# Designing a nanobody against UPF0235 protein FJR47_04130

The target is UPF0235 protein FJR47_04130 from Sulfurimonas, possibly a single domain of it.

Target sequence: MKARDLECIFYEWDRDVLVLNILGTPAAKRDVIGKVRGNQLKVSVKAQPEGGRATDYMVSFLAKEFGVSASNIEVVYGRESIHKQLRIKAPKKLPKVIEYK

Starting nanobody, numbered sequentially along the chain: QVQLQESGGGLVQAGDSLRLSCAASGRINSDYDMGWFRQAPGKEREFVAASDSDNIIRDSVKGRFTISRNNAKNTVYLQMNSLKPEDTAVYYCVAARKGYFFLFFRSSKDGYWGQGTQVTVSS

A model of the two together, with the target as the first chain:
Amino acid sequence: MKARDLECIFYEWDRDVLVLNILGTPAAKRDVIGKVRGNQLKVSVKAQPEGGRATDYMVSFLAKEFGVSASNIEVVYGRESIHKQLRIKAPKKLPKVIEYK
Amino acid sequence: QVQLQESGGGLVQAGDSLRLSCAASGRINSDYDMGWFRQAPGKEREFVAASDSDNIIRDSVKGRFTISRNNAKNTVYLQMNSLKPEDTAVYYCVAARKGYFFLFFRSSKDGYWGQGTQVTVSS
Repeated sequence: MKARDLECIFYEWDRDVLVLNILGTPAAKRDVIGKVRGNQLKVSVKAQPEGGRATDYMVSFLAKEFGVSASNIEVVYGRESIHKQLRIKAPKKLPKVIEYK
Repeated sequence: QVQLQESGGGLVQAGDSLRLSCAASGRINSDYDMGWFRQAPGKEREFVAASDSDNIIRDSVKGRFTISRNNAKNTVYLQMNSLKPEDTAVYYCVAARKGYFFLFFRSSKDGYWGQGTQVTVSS
């Protein structure tokens, strides 16, 4: 296994659950799923970084992008950090950078 | 062969503290993240804590659990304070090459899981 391959992994499938490492950018101009940076997917949201509110906003945004309800997205850690891990149950849509299992 | 040996589990009462230890043998070194997952009866395994360049703690136990690592002893510790009945689970020590720990909740050829140690918190 190549060292470069280890450093590029930002997601993994646990059965039908997509596990994602996120690098969040609050107070951005647009809500967008950005580029992969190391082992994290950049996600920008317009919401301000206040006590987890940007994370709640991001969860709502990603729910739409992945075709699930917000209740099917769990924040495993990082509710009040830019470094987050999410679990997305049974996503119906995927961004281009993520391959189906 | 690489092995992970957990210790420190047991039966305690709500409000008690418990310290889990995991000693790694073999080729586990500074290129590996180490940490803990847990599995309660009838539930999926869930991430608890990891000791990498930053210590990462699951949000639901932040402030009660802390993780530390002694590289000279190749050992990671989970300090669990203010234990609650919902913390009852088998706690697994996990080691994986850097970049893989937070995505692997099942074994891979560069990731290792211990046998688990039972923690039971009675009310």

Every structure and outcome here comes from computation, so binding strengths are predictions rather than measurements.

## The CDR2 and CDR3 loops

Mutant 1 changes the starting binder's Asp59 to Asn, Tyr100 to Ile and Leu103 to Ile. In CDR2, Asp59 hydrogen-bonds to the backbone of target Val76, Gly78 and Arg79. In CDR3, Tyr100 rests on target Leu6 and Ile9, and Leu103 covers target Ile9 through Glu12, plus Val19. The mutant is expected to be a much weaker binder than the start, which remains the incumbent, the best design so far. No reliable pose emerges, perhaps because even similar side chains fit these sites poorly.

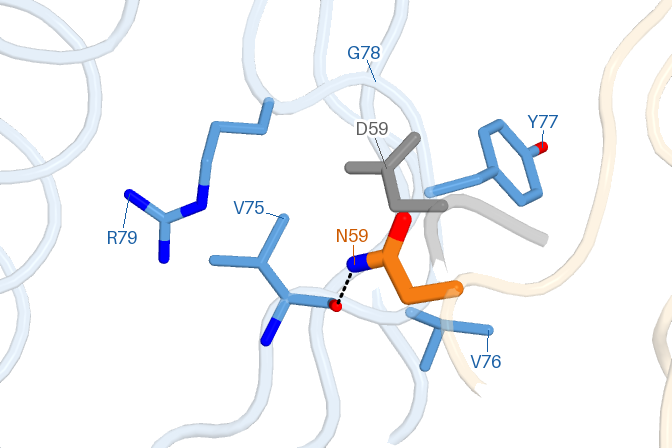
Asp59 to Asn beside target Val75 through Arg79, with the old side chain gray, the new one orange and target residues blue. Each close-up shows one of several predicted models, with close polar atoms joined by dashes; the description keeps to bonds found in a majority of the models.

Mutant 2 takes Gly99 to Val, Tyr100 to Ala and Phe105 to Gly. Besides Tyr100's packing, Gly99 grazes target Leu6, while Phe105 has no lasting contact. This is expected to be a stronger binder, and it becomes the incumbent. The pose shifts: Ala100 makes backbone hydrogen bonds to target Tyr77 and Gln85, as Gly105 and Arg106 do to target Glu12, while Val99 finds no stable partner. Removing two rings may let the main chain approach more closely.

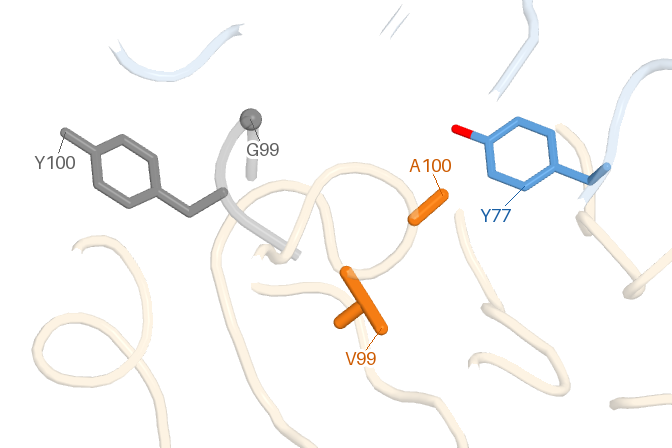
Tyr100 to Ala and Gly99 to Val with target Tyr77, the old binder overlaid on the new pose.

Mutant 3 combines Ile56 to Thr, Arg58 to Leu and Leu103 to Glu. In CDR2, Ile56 lies against target Tyr77 and Arg58 forms a salt bridge with target Glu74; Leu103 still covers the patch around target Val19. A much weaker binder is expected, with no dependable pose. Losing the salt bridge and placing a charge on a largely hydrophobic patch are both plausible causes.

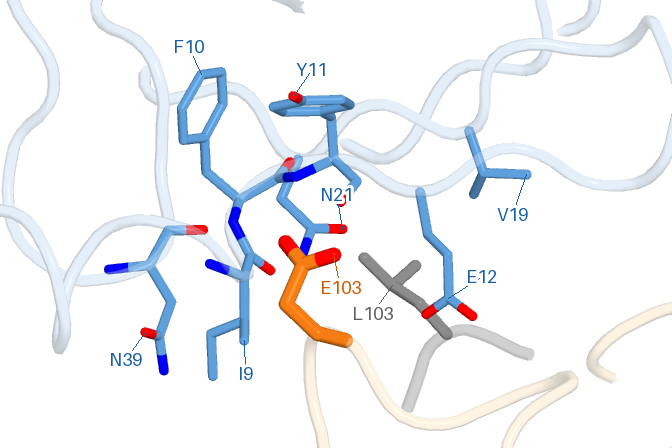
Leu103 to Glu, overlaid on the earlier pose, with target Ile9 through Glu12 and Val19.

## Around the target's Tyr77 and Glu12

In mutant 4, the edits are Ile56 to Leu, Phe104 to Leu and Ser107 to Asn. Ile56 contacts target Tyr77, Phe104 skims target Glu12 through Asp14, and Ser107 brushes target Glu12. The expectation is a weaker binder than the incumbent. Leu56 keeps the ring contact, Leu104 grazes target Asp14 and Arg87, and Asn107 holds nothing steadily. The pose moves and Leu103 loses target Tyr11, suggesting a less snug CDR3.

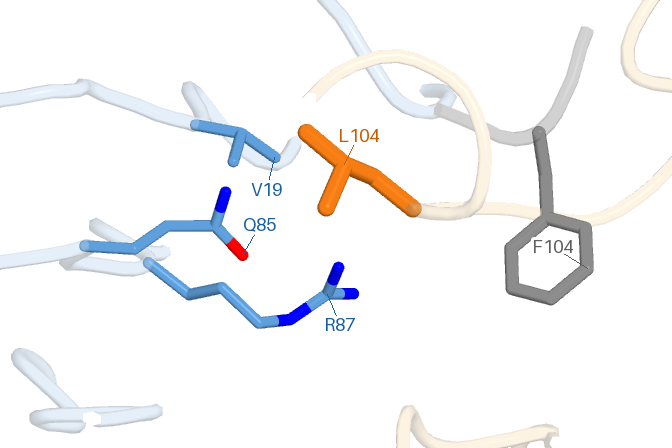
Phe104 to Leu with target Val19, Gln85 and Arg87, the old binder overlaid on the new pose.

Mutant 5 pairs Ile56 to Asp, at the contact with target Tyr77, with Ser107 to Arg, which lightly touches target Glu12. It is expected to bind much more weakly, and its placement is uncertain. A carboxylate may sit badly against the aromatic ring, or arginine may be too large despite its complementary charge.

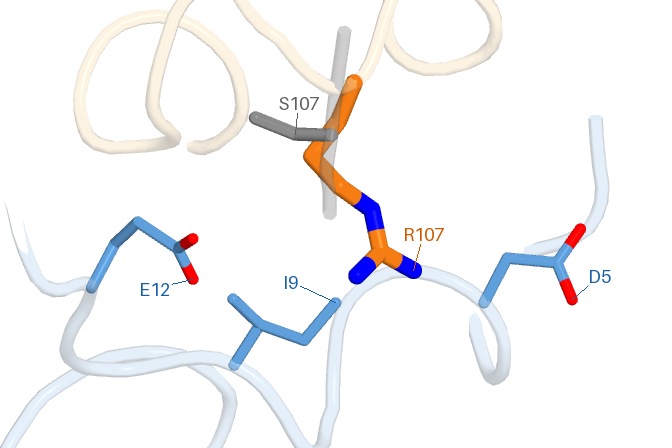
Ser107 to Arg with target Asp5, Ile9 and Glu12.

Mutant 6 makes Asp59 to Lys, Ala100 to Leu and Leu103 to His. Asp59 and Ala100 both touch target Tyr77, and Leu103 lies on the Val19 patch of the target. Again a much weaker binder is expected, without a convincing pose. Charge reversal, added bulk and added polarity could each contribute.

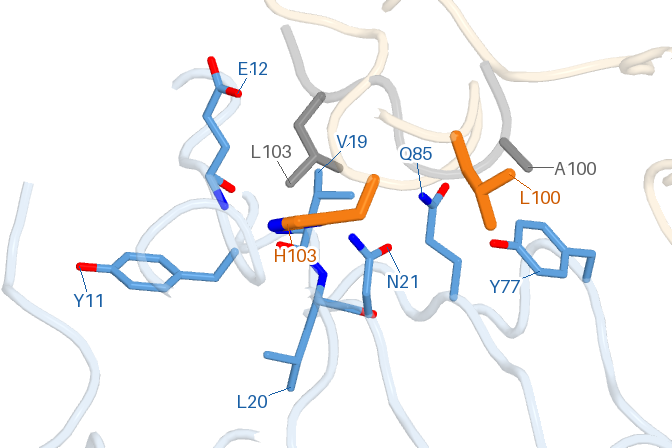
Leu103 to His and Ala100 to Leu, overlaid on the earlier pose, with target Tyr11, Val19, Tyr77 and Gln85.

Mutant 7 joins Asp59 to Lys with Phe104 to Gln. Asp59 bonds to the target backbone at Gly78 and Arg79, whereas Phe104 only skims target Glu12 through Asp14. The result is expected to be a far weaker binder, and no pose is trustworthy. Aspartate can accept hydrogen bonds from backbone NH groups and lysine's side chain cannot, which makes position 59 the likelier cause.

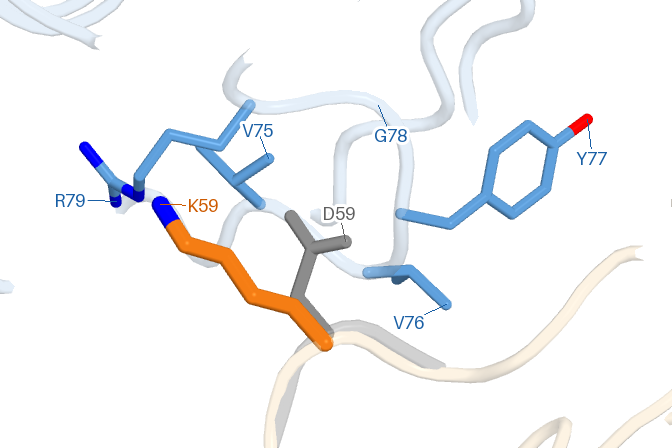
Asp59 to Lys, overlaid on the earlier pose, beside target Val75 through Arg79.

Mutant 8 combines Ile56 to Thr, against target Tyr77, with Phe104 to Ala, at the edge of target Glu12 through Asp14. It is expected to be a much stronger binder and takes over as the incumbent. Thr56 keeps the ring contact, and Ala104 settles against target Asp14. Lys98 gains a hydrogen bond to target Asn39, and Phe102 a backbone bond to target Gln85. A smaller residue at 104 may let the loop seat better, though neither edit is tested alone. Thr56 also appears in mutant 3, which points to the other edits there.

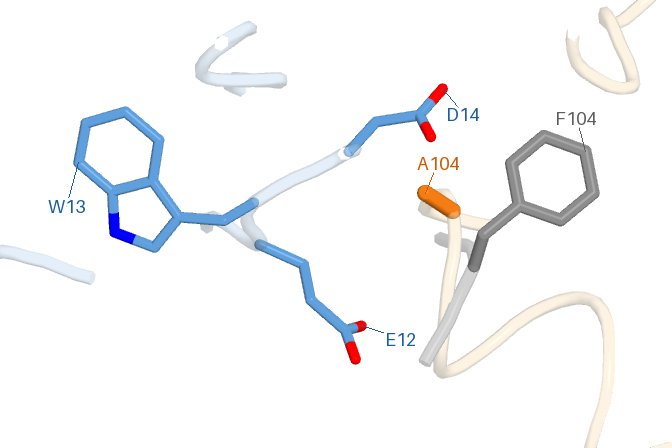
Phe104 to Ala with target Glu12, Trp13 and Asp14.

## Toward the target's Gln85 and Asn39

Mutant 9 changes Phe102 to Leu, Arg106 to Tyr and Asp110 to Thr. Phe102 bonds through backbone to target Gln85, Arg106 touches target Leu6, Ile9 and Glu12, and Asp110 grazes target Leu6. A weaker binder is expected. In the shifted pose, Leu102 keeps its bond, Tyr106 moves to target Asp14, Val19 and Gln85, and Thr110 has no steady partner. These new contacts apparently fail to repay the lost bonds to target Glu12, Asn39 and Tyr77.

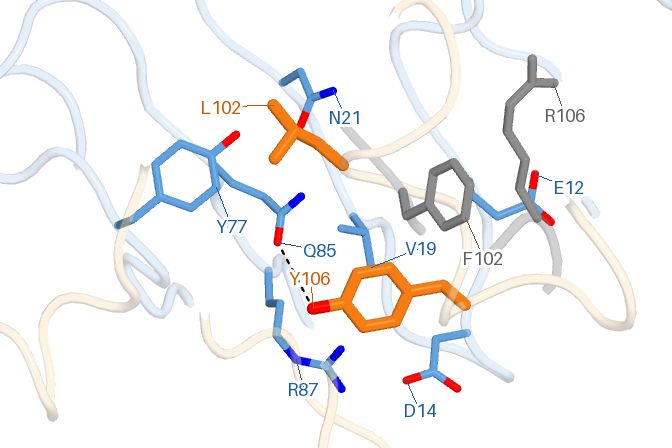
Arg106 to Tyr and Phe102 to Leu with target Asp14, Val19, Tyr77 and Gln85, the old binder overlaid on the new pose.

Mutant 10 has Lys98 to Arg and Phe102 to Leu, at residues that hydrogen-bond to target Asn39 and Gln85, respectively. It too is expected to be a weaker binder. Arg98 makes no lasting contact, Leu102 only brushes target Gln85, and Ala104 leaves target Asp14. Charge and hydrophobicity are preserved, so shape is probably what matters.

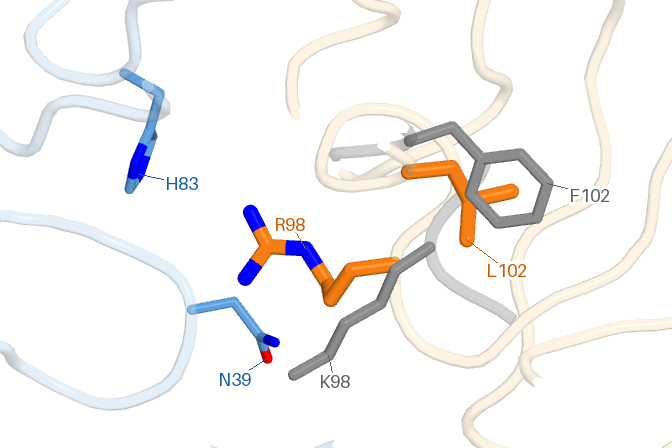
Phe102 to Leu and Lys98 to Arg with target Asn39 and His83.

## The target's Glu74 to Tyr77 strand

Mutant 11 takes Arg58 to Pro and Ala100 to Ser. Arg58 pairs with target Glu74, and Ala100 packs and hydrogen-bonds with target Tyr77. Binding is expected to be much weaker, with no credible pose. Proline removes the salt bridge and restricts the backbone, possibly just where neighboring Asp59 meets the strand.

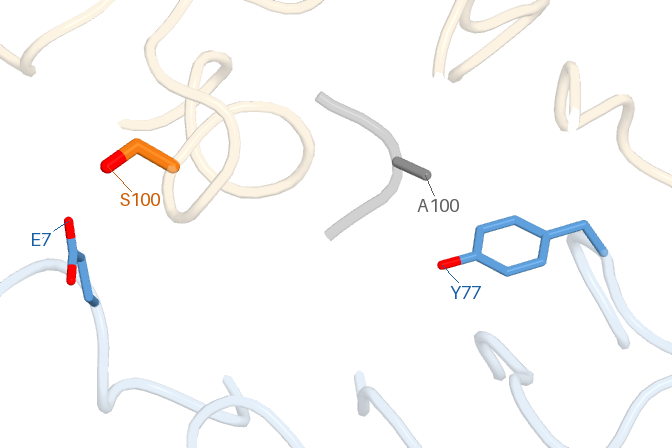
Ala100 to Ser, overlaid on the earlier pose, with target Glu7 and Tyr77.

Mutant 12 makes Thr56 to Val and Ala100 to Thr, both at contacts with target Tyr77. This is expected to be a much weaker binder. Val56 still meets the ring, while Thr100 keeps the backbone bond but not the packing. Lys98 loses target Asn39 and Ala104 loses target Asp14. Branching at 100 may disturb the loop, but these modest changes hardly explain so large a drop.

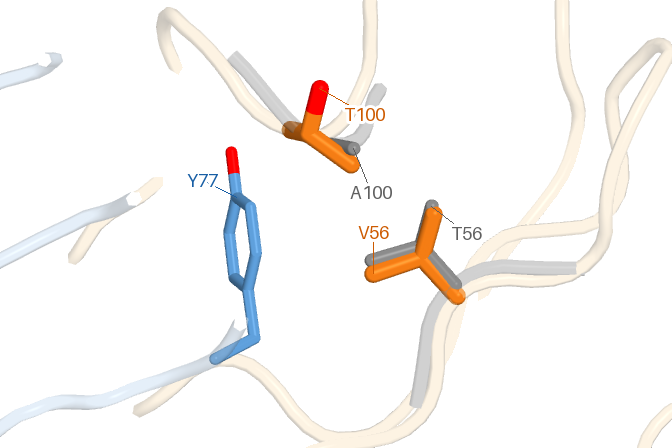
Ala100 to Thr and Thr56 to Val with target Tyr77.

## CDR3 along the target's Arg4 to Asp14 stretch

Mutant 13 changes Asp110 to Asn and Gly111 to Tyr. Asp110 grazes target Leu6, and Gly111 has no consistent contact. The pair is expected to give a stronger binder, which becomes the incumbent. Tyr111 packs against target Glu12 and hydrogen-bonds to it, while Asn110 brushes target Ile9. Val99 now touches target Cys8 and pairs backbones with target Ile9, although Ala100 leaves target Tyr77. The added contacts, and one less negative charge near an acidic surface, may both help.

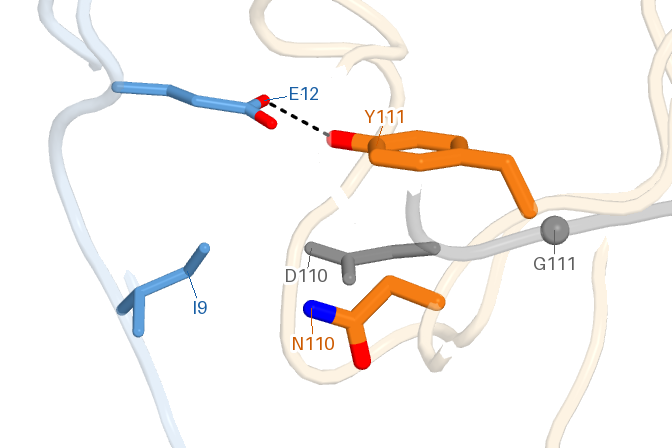
Gly111 to Tyr and Asp110 to Asn with target Ile9 and Glu12, the old binder overlaid on the new pose.

Mutant 14 combines Phe102 to Trp, Arg106 to Asp and Ser107 to Arg. Phe102 bonds to target Gln85, the other two make backbone bonds to target Glu12, and Arg106 also forms a salt bridge with target Asp14. A far weaker binder is expected, and the pose is unresolved. Asp106 would turn that attraction into repulsion, and the larger neighbors may crowd the loop.

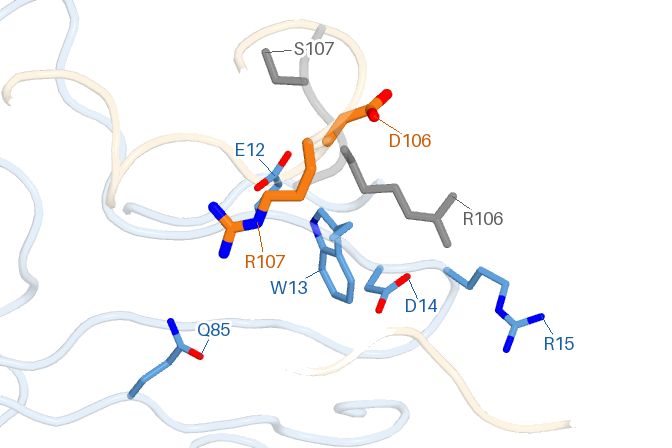
Arg106 to Asp and Ser107 to Arg, overlaid on the earlier pose, with target Glu12 through Arg15.

Mutant 15 carries Arg58 to Lys, Asp59 to Ser and Val99 to Thr. Arg58 and Asp59 grip the target at Glu74 and Val76 through Arg79, while Val99 lies against target Arg4, Glu7 and Cys8. It is expected to be a much weaker binder and yields no reliable pose. Keeping the charge at 58 and the shape at 99 seems insufficient, although losing Asp59 could account for the result.

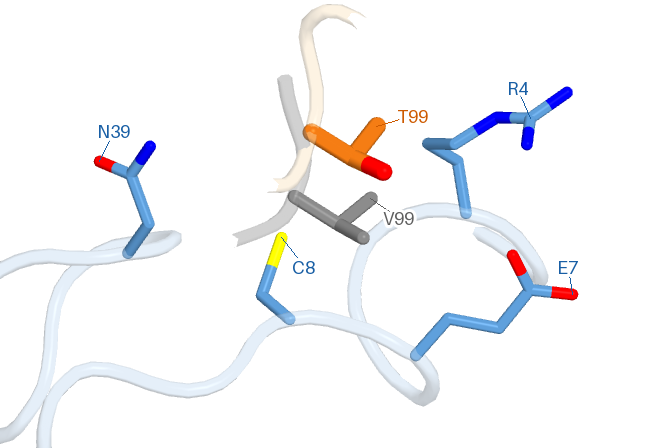
Val99 to Thr, overlaid on the earlier pose, with target Arg4, Glu7, Cys8 and Asn39.

Mutant 16 pairs Asp59 to Gly with Arg106 to Asn. The former bonds to the backbone of target Gly78 and Arg79, and the latter pairs with target Asp14. The expected outcome is a much weaker binder, with no settled placement. Each loop probably loses a polar anchor.

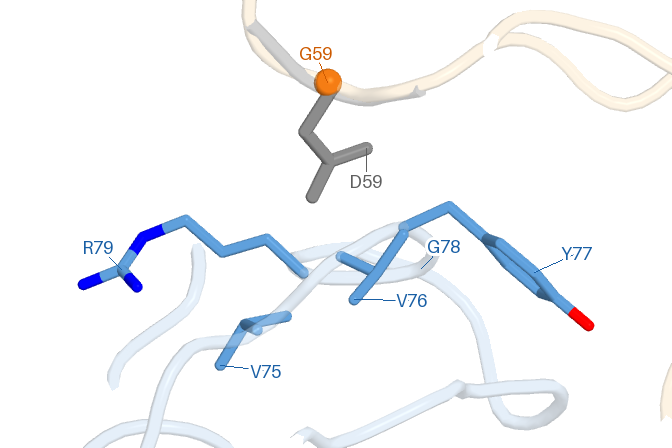
Asp59 to Gly, overlaid on the earlier pose, beside target Val75 through Arg79.

Mutant 17 reverts Val99 to Gly and Asn110 to Asp. Val99 contacts target Arg4 and Glu7 through Ile9, and Asn110 brushes target Ile9. This is expected to be a much weaker binder. Gly99 bonds to target Asn39 instead, Asp110 sits near the like charge of target Asp5, and Ala100 loses target Ile9. Lost packing and repulsion are both likely contributors.

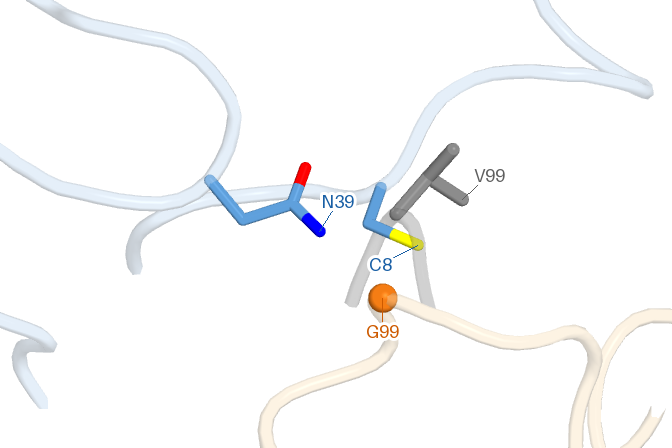
Val99 to Gly with target Cys8 and Asn39, the old binder overlaid on the new pose.

## The whole interface

The best design is mutant 13, which has a confidently modelled interface and is expected to be a much stronger binder than the start. It carries Ile56 to Thr, Gly99 to Val, Tyr100 to Ala, Phe104 to Ala, Phe105 to Gly, Asp110 to Asn and Gly111 to Tyr.

Final sequence: QVQLQESGGGLVQAGDSLRLSCAASGRINSDYDMGWFRQAPGKEREFVAASDSDNTIRDSVKGRFTISRNNAKNTVYLQMNSLKPEDTAVYYCVAARKVAFFLAGRSSKNYYWGQGTQVTVSS

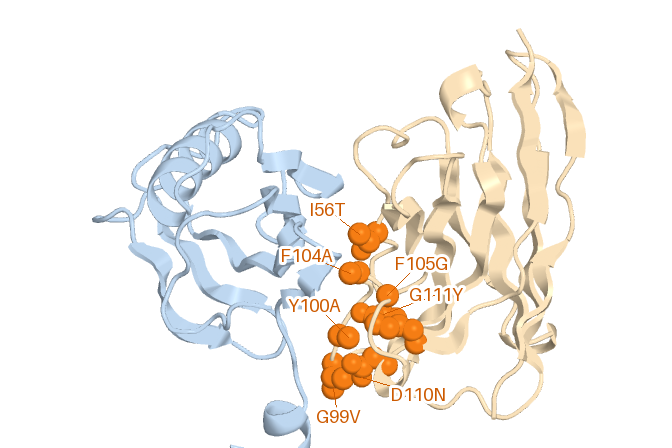
The final complex, with the target pale blue, the binder pale orange and side chains that differ from the start as orange spheres.

The predictions favor a binder that holds two areas, though edits made in groups leave individual contributions uncertain. In CDR2, they favor Thr56 against target Tyr77, Arg58 paired with target Glu74, and Asp59 bonding to the target backbone.

In CDR3, they favor hydrophobic Val99 beside target Cys8 and Leu103 on the patch around target Tyr11 and Val19, with Lys98 and Phe102 retained. Small residues suit positions 100, 104 and 105, and the backbone from 104 through 107 bonds to target Glu12. Arg106 complements target Asp14, Tyr111 adds a contact with target Glu12, and neutral Asn suits 110.

The predictions argue against replacing Arg58, Asp59 or Leu103, adding bulk at 100, 104 or 107, and placing acidic side chains near the target's Asp5 or Asp14.